Antibody variants against a DUF1878 protein

A tryptophan sits in a loop beside a helix rich in charged side chains, marking the site where an antibody Fv is modelled on its target, a DUF1878 domain-containing protein from Bacillota.

Target sequence: MDSREQITRLENEVRELKTTLEELEFRQDLIFHDSPVNRIIYEYKVTKQQYDKVMDLMDQYREKIENNEKVSHGVFEQKIYDLIPQQSGNYHFVEFLAAAFKEENRWEEVFLTLYSDMPKFKNLKERG

Starting antibody: VH: EVQLVESGGGLVQPGGSLRLSCAASGFTINLYKMNWVRQAPGKGLEWVGQILNKEKGGTTHYAESVKGRFTISRDDSKNSLYLQMNSLKTEDTAVYYCARNSLDTPYGMDYWGQGTTVTVSS VL: DIVMTQTPLSLSVTPGQPASISCKSSQSLYYGDDINLLNWVLQKPGQSPQRLIYEASNRASGVPDRFSGSGSGTDFTLKISRVEAEDVGVYYCMQPLDLITFGQGTKLEIK

Structure prediction before any mutation:
């Protein structure tokens, strides 16, 4: 391995270590700022990038609802699985995450629109 | 139709302050990350800073060149973005644009305003 | 702190000929899922900037198919297969991965 190849390898290792450090800092922040959402993000091992993409998806669904577009929890759940493959098919995770957002008063209407007609969530409209 | 219109530019002396406004129409600003980008005369684009929507914490981020001197804020009820510029320097002379991030492709700016000119000179 | 370096800084092209602009980042722009967070922005003379390419290779709405983006990691390229008079302006690459930084710009002129 010549000197240039060694430098490139070390540069890649440094970048990987920086990425790992940023993820550890993110996970420490979740613990320090304990909340319903942060607990779900931590417990289900959602990365910072995945969390950012989920929040972008929540913004997109809010826009769809404001524009009176039809939405379904099945399509929403599949989009979450695509963003977080390690939780693919885990519908409990998706329901817990969406409910946690509502509990924190974040994207409340998204959860209500997607889930309030399901039997186990029917009483949520009455509390709103 | 999506529109962004900046205002509040003008001539100001070094050390002075100025507040820029960006009025949004055709969309609800509260859904979007919003940016300020500037361009000095004859120079390239320089990002100034960003403010996230409230649901994402409403946090702000700034370029090092303006940190501590500039403050981005938003008023979702007025559908407006603001840039408070303090301790202005001659190198802050530029056209200032506001720009919105896309929702579908959230790491790019999909709409830009026409710009407002700030001149910092004795 | 990601530095974006464009080459060339100026380009003079005969109409109908291809053009190519390189952008190199000081750090990888890879974002997972085969996505690289590299944007190309065009500012035509006297106009506000407009988005051309997002995620390295995807054309923004309304952008002609003669524009194409490619690359990954730290090395990216914008190509124009057949330059037209309306393509005159300054082309910037931009990364949004760690804060936001632009390249220096590449001025495209018609000769």

All structures and binding effects here are computed, and none is measured. Numbering runs sequentially along each chain rather than by an antibody scheme. Each mutant is made from and compared with the reference, the best design so far.

Heavy-chain K56, in CDR-H2, forms salt bridges with target D56 and D59 and rests against M55 and W107. What follows from reversing its charge with K56E? Predicted binding is far weaker, and the antibody cannot be placed reliably. Glutamate probably meets repulsion from the aspartates that attract lysine.

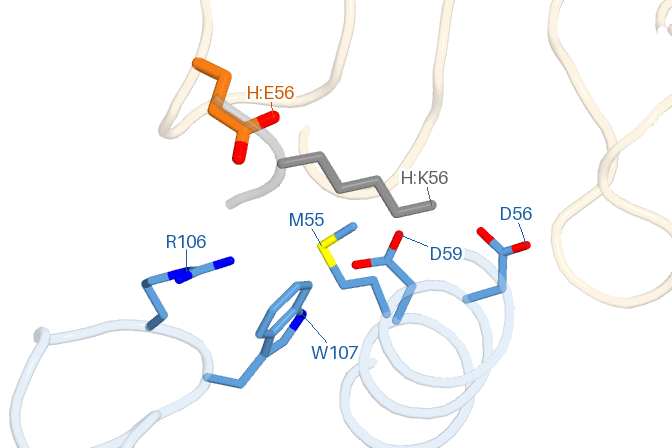
Heavy-chain K56E near target D56, D59 and W107, with the old side chain gray, the new one orange and target residues blue. Dashes in these pictures mark polar contacts in a single prediction; only those that persist from model to model count as bonds in the text.

Next door, heavy-chain E55 forms a salt bridge with target R62, makes a backbone hydrogen bond to R106 and lies against both arginines and W107. How does the hydrophobic E55I fare? It gives much weaker predicted binding, with no dependable arrangement. Any packing that isoleucine offers seems unable to replace the charge pair.

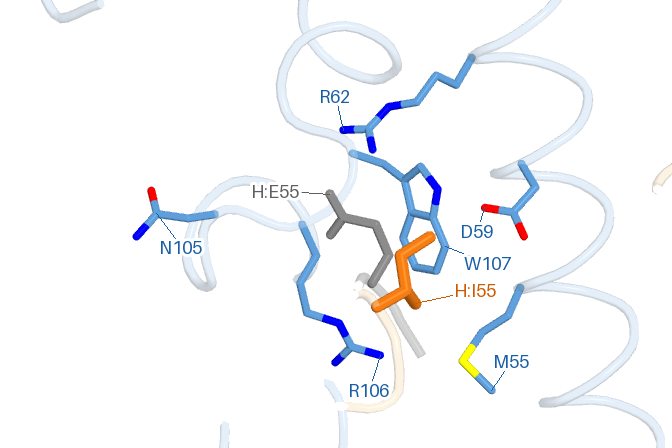
Heavy-chain E55I with target R62, R106 and W107.

Light-chain S28, in CDR-L1, only grazes target R15. Does the longer, positive S28R make a difference? Predicted binding is about the same, so the reference stays. The arginine finds no lasting partner, which suggests a peripheral position. Elsewhere, heavy-chain L103 picks up contact with target D59.

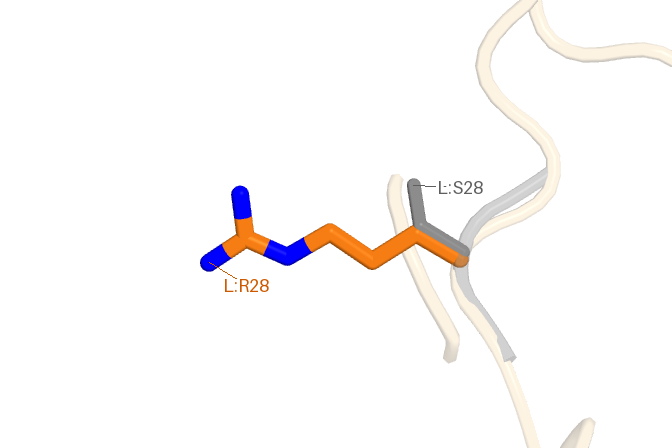
Close-up of light-chain S28R.

In the same loop, light-chain Y31 leans on target Q49 and K53. What if Y31F removes its hydroxyl? Predicted binding becomes far weaker, and the placement is uncertain. The hydroxyl may suit these polar neighbours, but packing alone does not explain so large a loss.

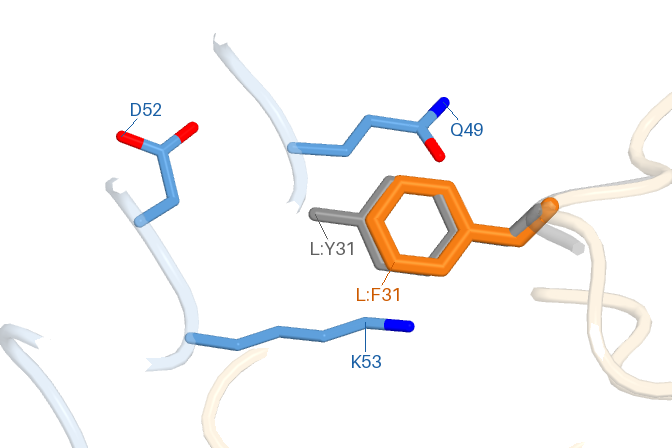
Light-chain Y31F with target Q49, D52 and K53.

Heavy-chain N53, in CDR-H2, hydrogen bonds to target D59. Can tyrosine, another donor, serve in N53Y? This mutant is predicted to bind much more weakly and has no trustworthy complex. The large ring probably cannot put its donor where the compact amide does.

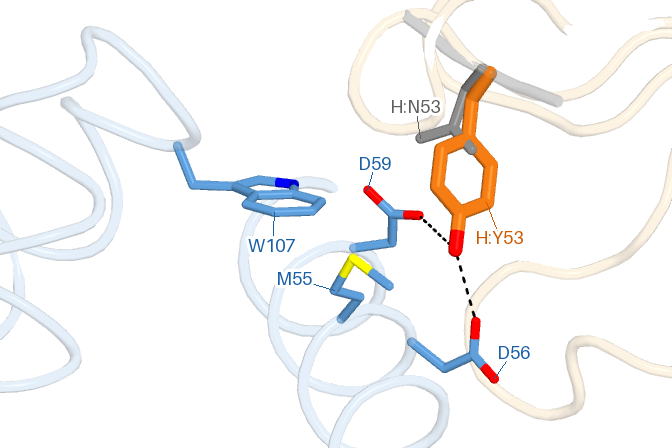
Heavy-chain N53Y with target M55, D59 and W107.

Heavy-chain L103, in CDR-H3, touches target E63 and makes a backbone hydrogen bond to Q60. What does a positive charge do here, in L103K? Predicted binding is far weaker, with no clear docking geometry. Lysine looks like a reasonable partner for E63, so the contacts leave this result unexplained.

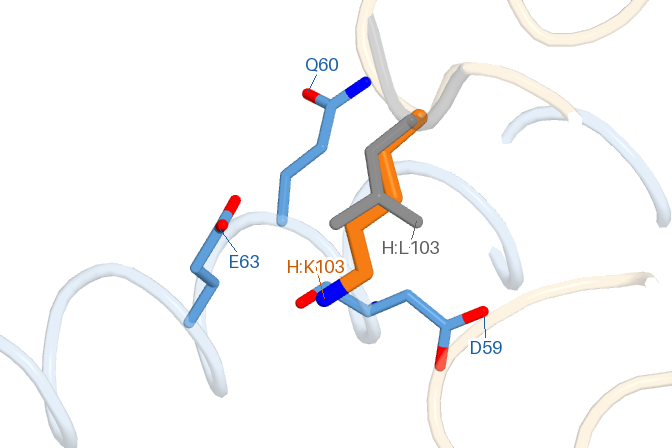
Heavy-chain L103K with target D59, Q60 and E63.

Can the neutral amide of heavy-chain K56N stand in for the lysine that bridges target D56 and D59? The prediction is much weaker binding and an unresolved placement. Together with K56E, this suggests that avoiding repulsion is insufficient and that the site needs lysine's charge, reach or both.

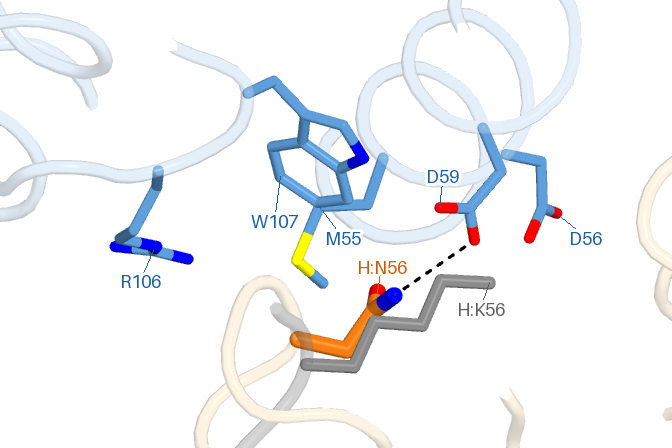
Heavy-chain K56N with target M55, D56 and D59.

Heavy-chain E55D shortens the acid that pairs with target R62 and lies against R106 and W107. What is the effect of one less methylene? Predicted binding is far stronger, and this mutant becomes the reference. Aspartate keeps the salt bridge, the backbone bond to R106 and the loop packing, and adds a hydrogen bond to the backbone of W107. The shorter chain apparently lets one carboxylate engage both helix and loop. Meanwhile, heavy-chain L103 gains contact with target D59, and heavy-chain D104 comes close to the like charge of target E63.

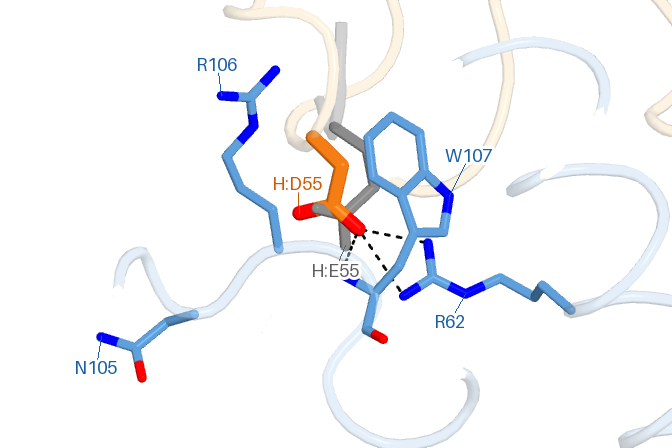
Heavy-chain E55D with target R62, R106 and W107.

Heavy-chain D55 now links target R62 to R106 and W107. How does a polar ring compare, in D55H? Much weaker binding is predicted, without a reliable structure. Histidine can form hydrogen bonds, but it is bulkier and lacks the negative charge that R62 probably favors.

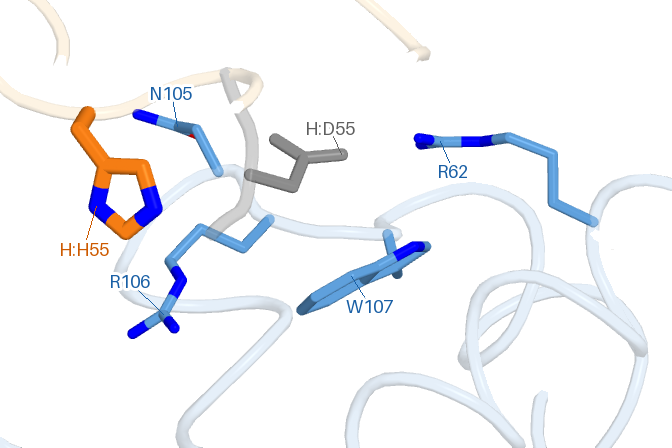
Heavy-chain D55H with target R62, R106 and W107.

Heavy-chain D104, in CDR-H3, makes a backbone hydrogen bond to target Q60 and sits against E63, acid beside acid. What happens when D104Y removes that charge? Predicted binding turns far weaker. Tyrosine lies against target E63 and K64, and the backbone bond goes to E63 instead of Q60. The ring may shift the loop at a cost exceeding any relief from repulsion.

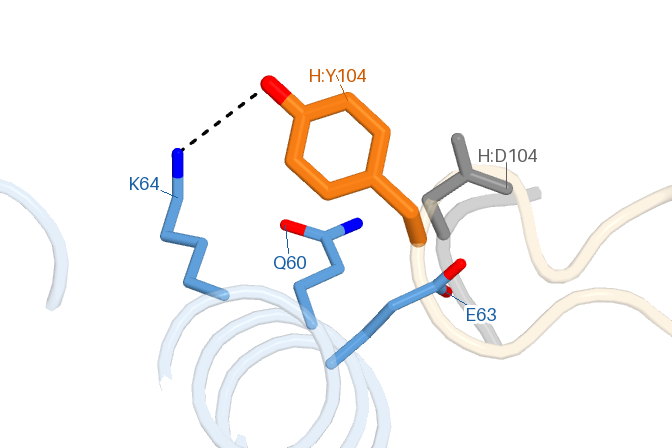
Heavy-chain D104Y with target Q60, E63 and K64.

Heavy-chain L31, in CDR-H1, rests on target R62. What does an aromatic ring bring, in L31Y? The mutant has weaker predicted binding. Tyrosine still rests on R62 and gains no new partner, so the contacts give no clear cause.

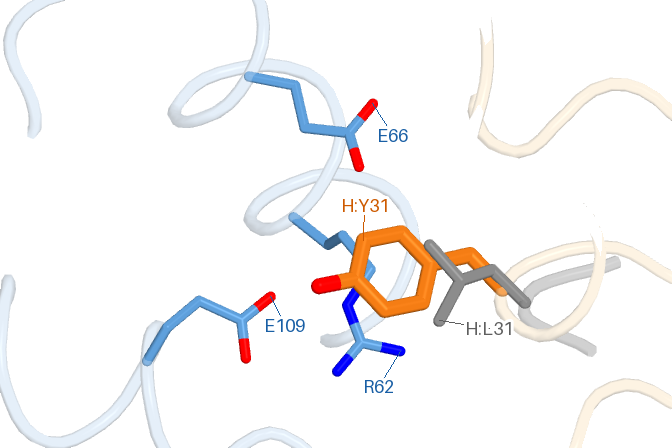
Heavy-chain L31Y with target R62, E66 and E109.

Can a small, branched side chain, in heavy-chain D55V, take over the aspartate's place among target R62, R106 and W107? Predicted binding is much weaker, and no convincing complex emerges. Valine can make neither the salt bridge nor a side-chain hydrogen bond, so compactness alone appears insufficient.

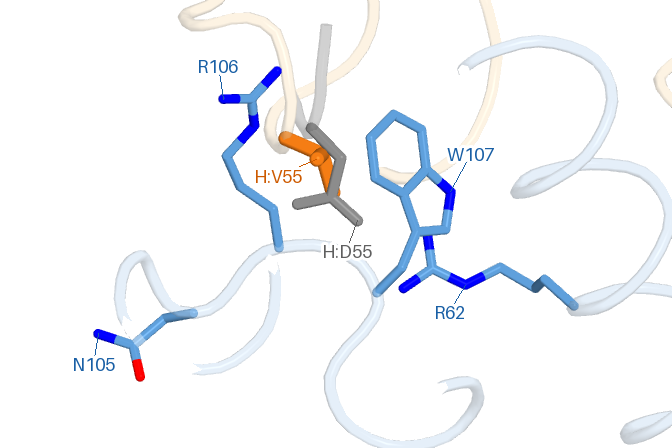
Heavy-chain D55V with target R62, R106 and W107.

What about heavy-chain D55Y, which offers a broad ring to the two target arginines and the tryptophan that aspartate contacts? Binding is again predicted to be far weaker, with the geometry in doubt. Tyrosine gives up the charge and may also crowd the target loop.

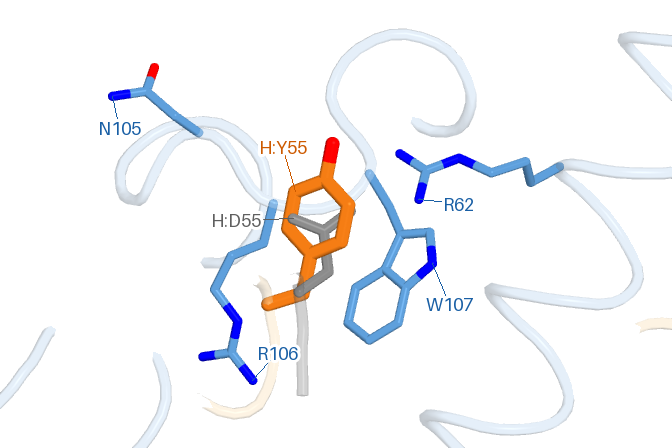
Heavy-chain D55Y with target R62, R106 and W107.

In the reference, heavy-chain L103 lies against target D59 and E63. How does arginine behave there, in L103R? Predicted binding is stronger, and the edit joins E55D in the new reference. Arginine keeps both contacts, also touches target R62 despite their like charges, and forms salt bridges with E63 and E66. The close approach of heavy-chain D104 to target E63 disappears. Since lysine fares poorly, arginine's reach and broad guanidinium group may matter beyond charge, though the lysine mutant also lacks E55D.

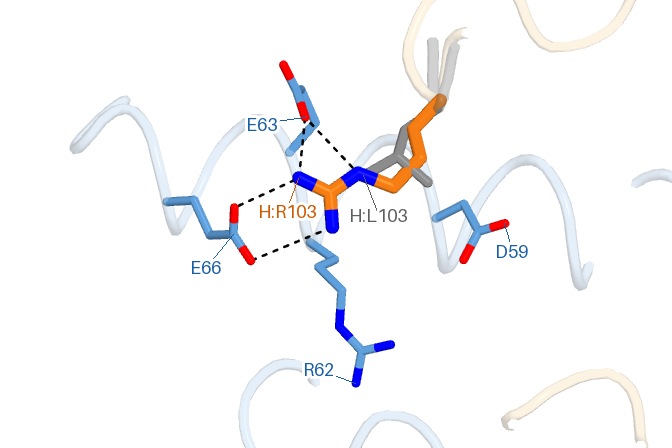
Heavy-chain L103R with target D59, R62, E63 and E66.

Heavy-chain D55N puts an amide of nearly the same shape in place of the acid bonded to target R62 and the W107 backbone. Are the two interchangeable? Predicted binding comes out far weaker, with no secure placement. Because size hardly changes, this is the clearest sign that the negative charge matters.

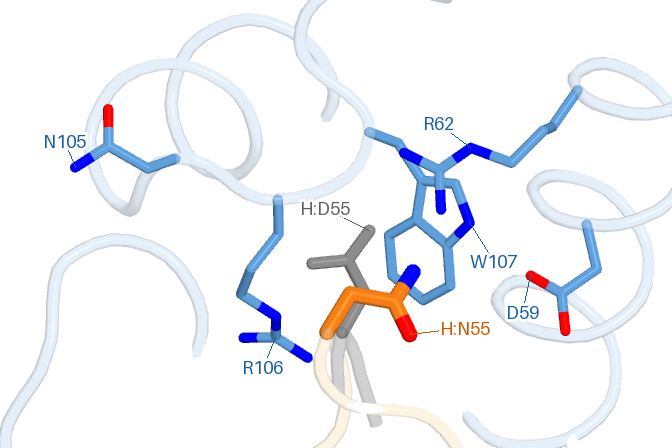
Heavy-chain D55N with target D59, R62, R106 and W107.

Heavy-chain R103 pairs with target E63 and E66 but also sits near the positive R62. Which way does the reversal R103E tip the balance? It makes predicted binding much weaker. Glutamate loses both salt bridges and lies against E63, which probably repels it. Heavy-chain D104 also loses its backbone bond to target Q60, while light-chain Y31 gains a hydrogen bond to target D56.

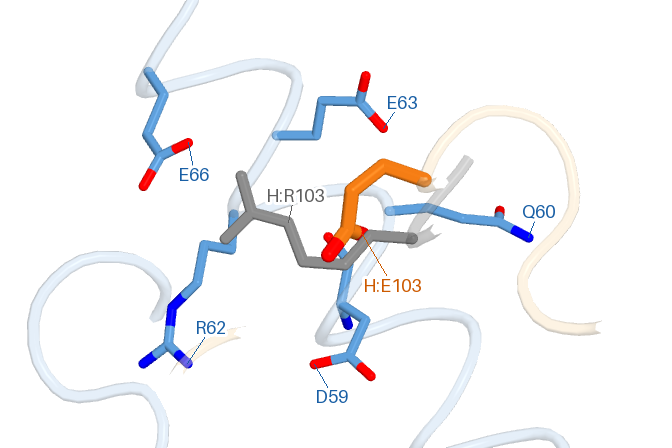
Heavy-chain R103E with target Q60, R62, E63 and E66.

Light-chain G32, in CDR-L1, has no consistent contact with the target. What comes of adding a side chain with G32N? Predicted binding is far weaker, and the complex is poorly defined. No direct contact explains this, although glycine may allow a turn that positions neighbouring light-chain Y31.

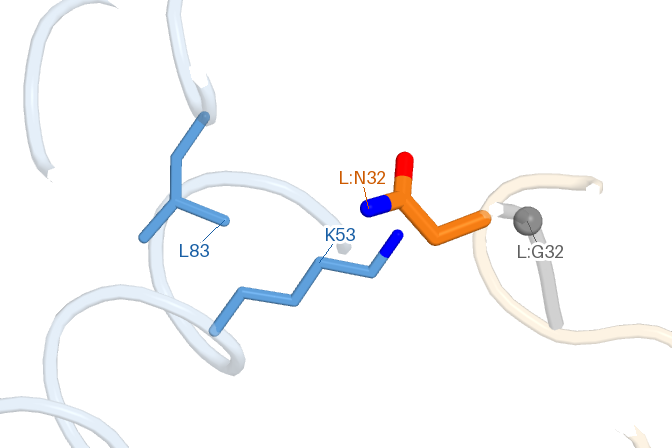
Light-chain G32N with target K53 and L83.

The best design overall carries heavy-chain E55D/L103R, with a confidently modelled interface and far stronger predicted binding than the start.

Final antibody: VH: EVQLVESGGGLVQPGGSLRLSCAASGFTINLYKMNWVRQAPGKGLEWVGQILNKDKGGTTHYAESVKGRFTISRDDSKNSLYLQMNSLKTEDTAVYYCARNSRDTPYGMDYWGQGTTVTVSS VL: DIVMTQTPLSLSVTPGQPASISCKSSQSLYYGDDINLLNWVLQKPGQSPQRLIYEASNRASGVPDRFSGSGSGTDFTLKISRVEAEDVGVYYCMQPLDLITFGQGTKLEIK

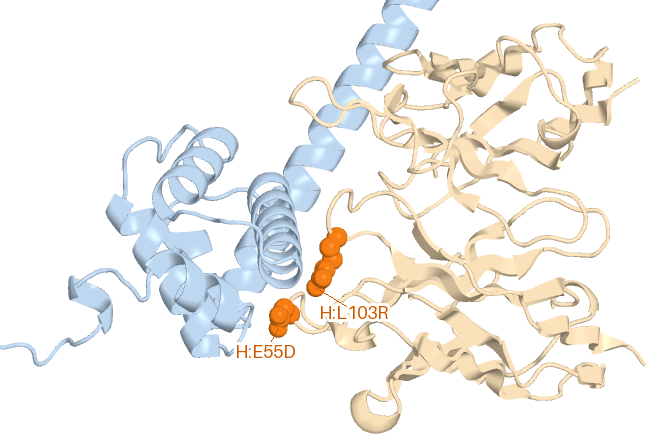
The whole final complex, with the target pale blue, the antibody pale orange and the side chains of heavy-chain E55D/L103R as orange spheres.

Against this target, the predictions favor charges matched in both sign and reach. In CDR-H2, that means aspartate at heavy-chain 55 for target R62 and the W107 backbone, lysine at heavy-chain 56 for target D56 and D59, and a compact donor, asparagine, at heavy-chain 53 for target D59. In CDR-H3, they favor arginine at heavy-chain 103 for target E63 and E66. Heavy-chain D104 adds a backbone bond to target Q60, while heavy-chain P106 and Y107 lie against target D56, the tyrosine also hydrogen bonding to it. On the light chain, they favor tyrosine at 31 against target Q49 and K53, followed by glycine.

The predictions argue against uncharged replacements at heavy-chain 55 or 56, acids at heavy-chain 56 or 103, and tyrosine at heavy-chain 31, 53 or 104. They also counsel care with swaps that look conservative, since a methylene, a hydroxyl or an amide can each change predicted binding greatly.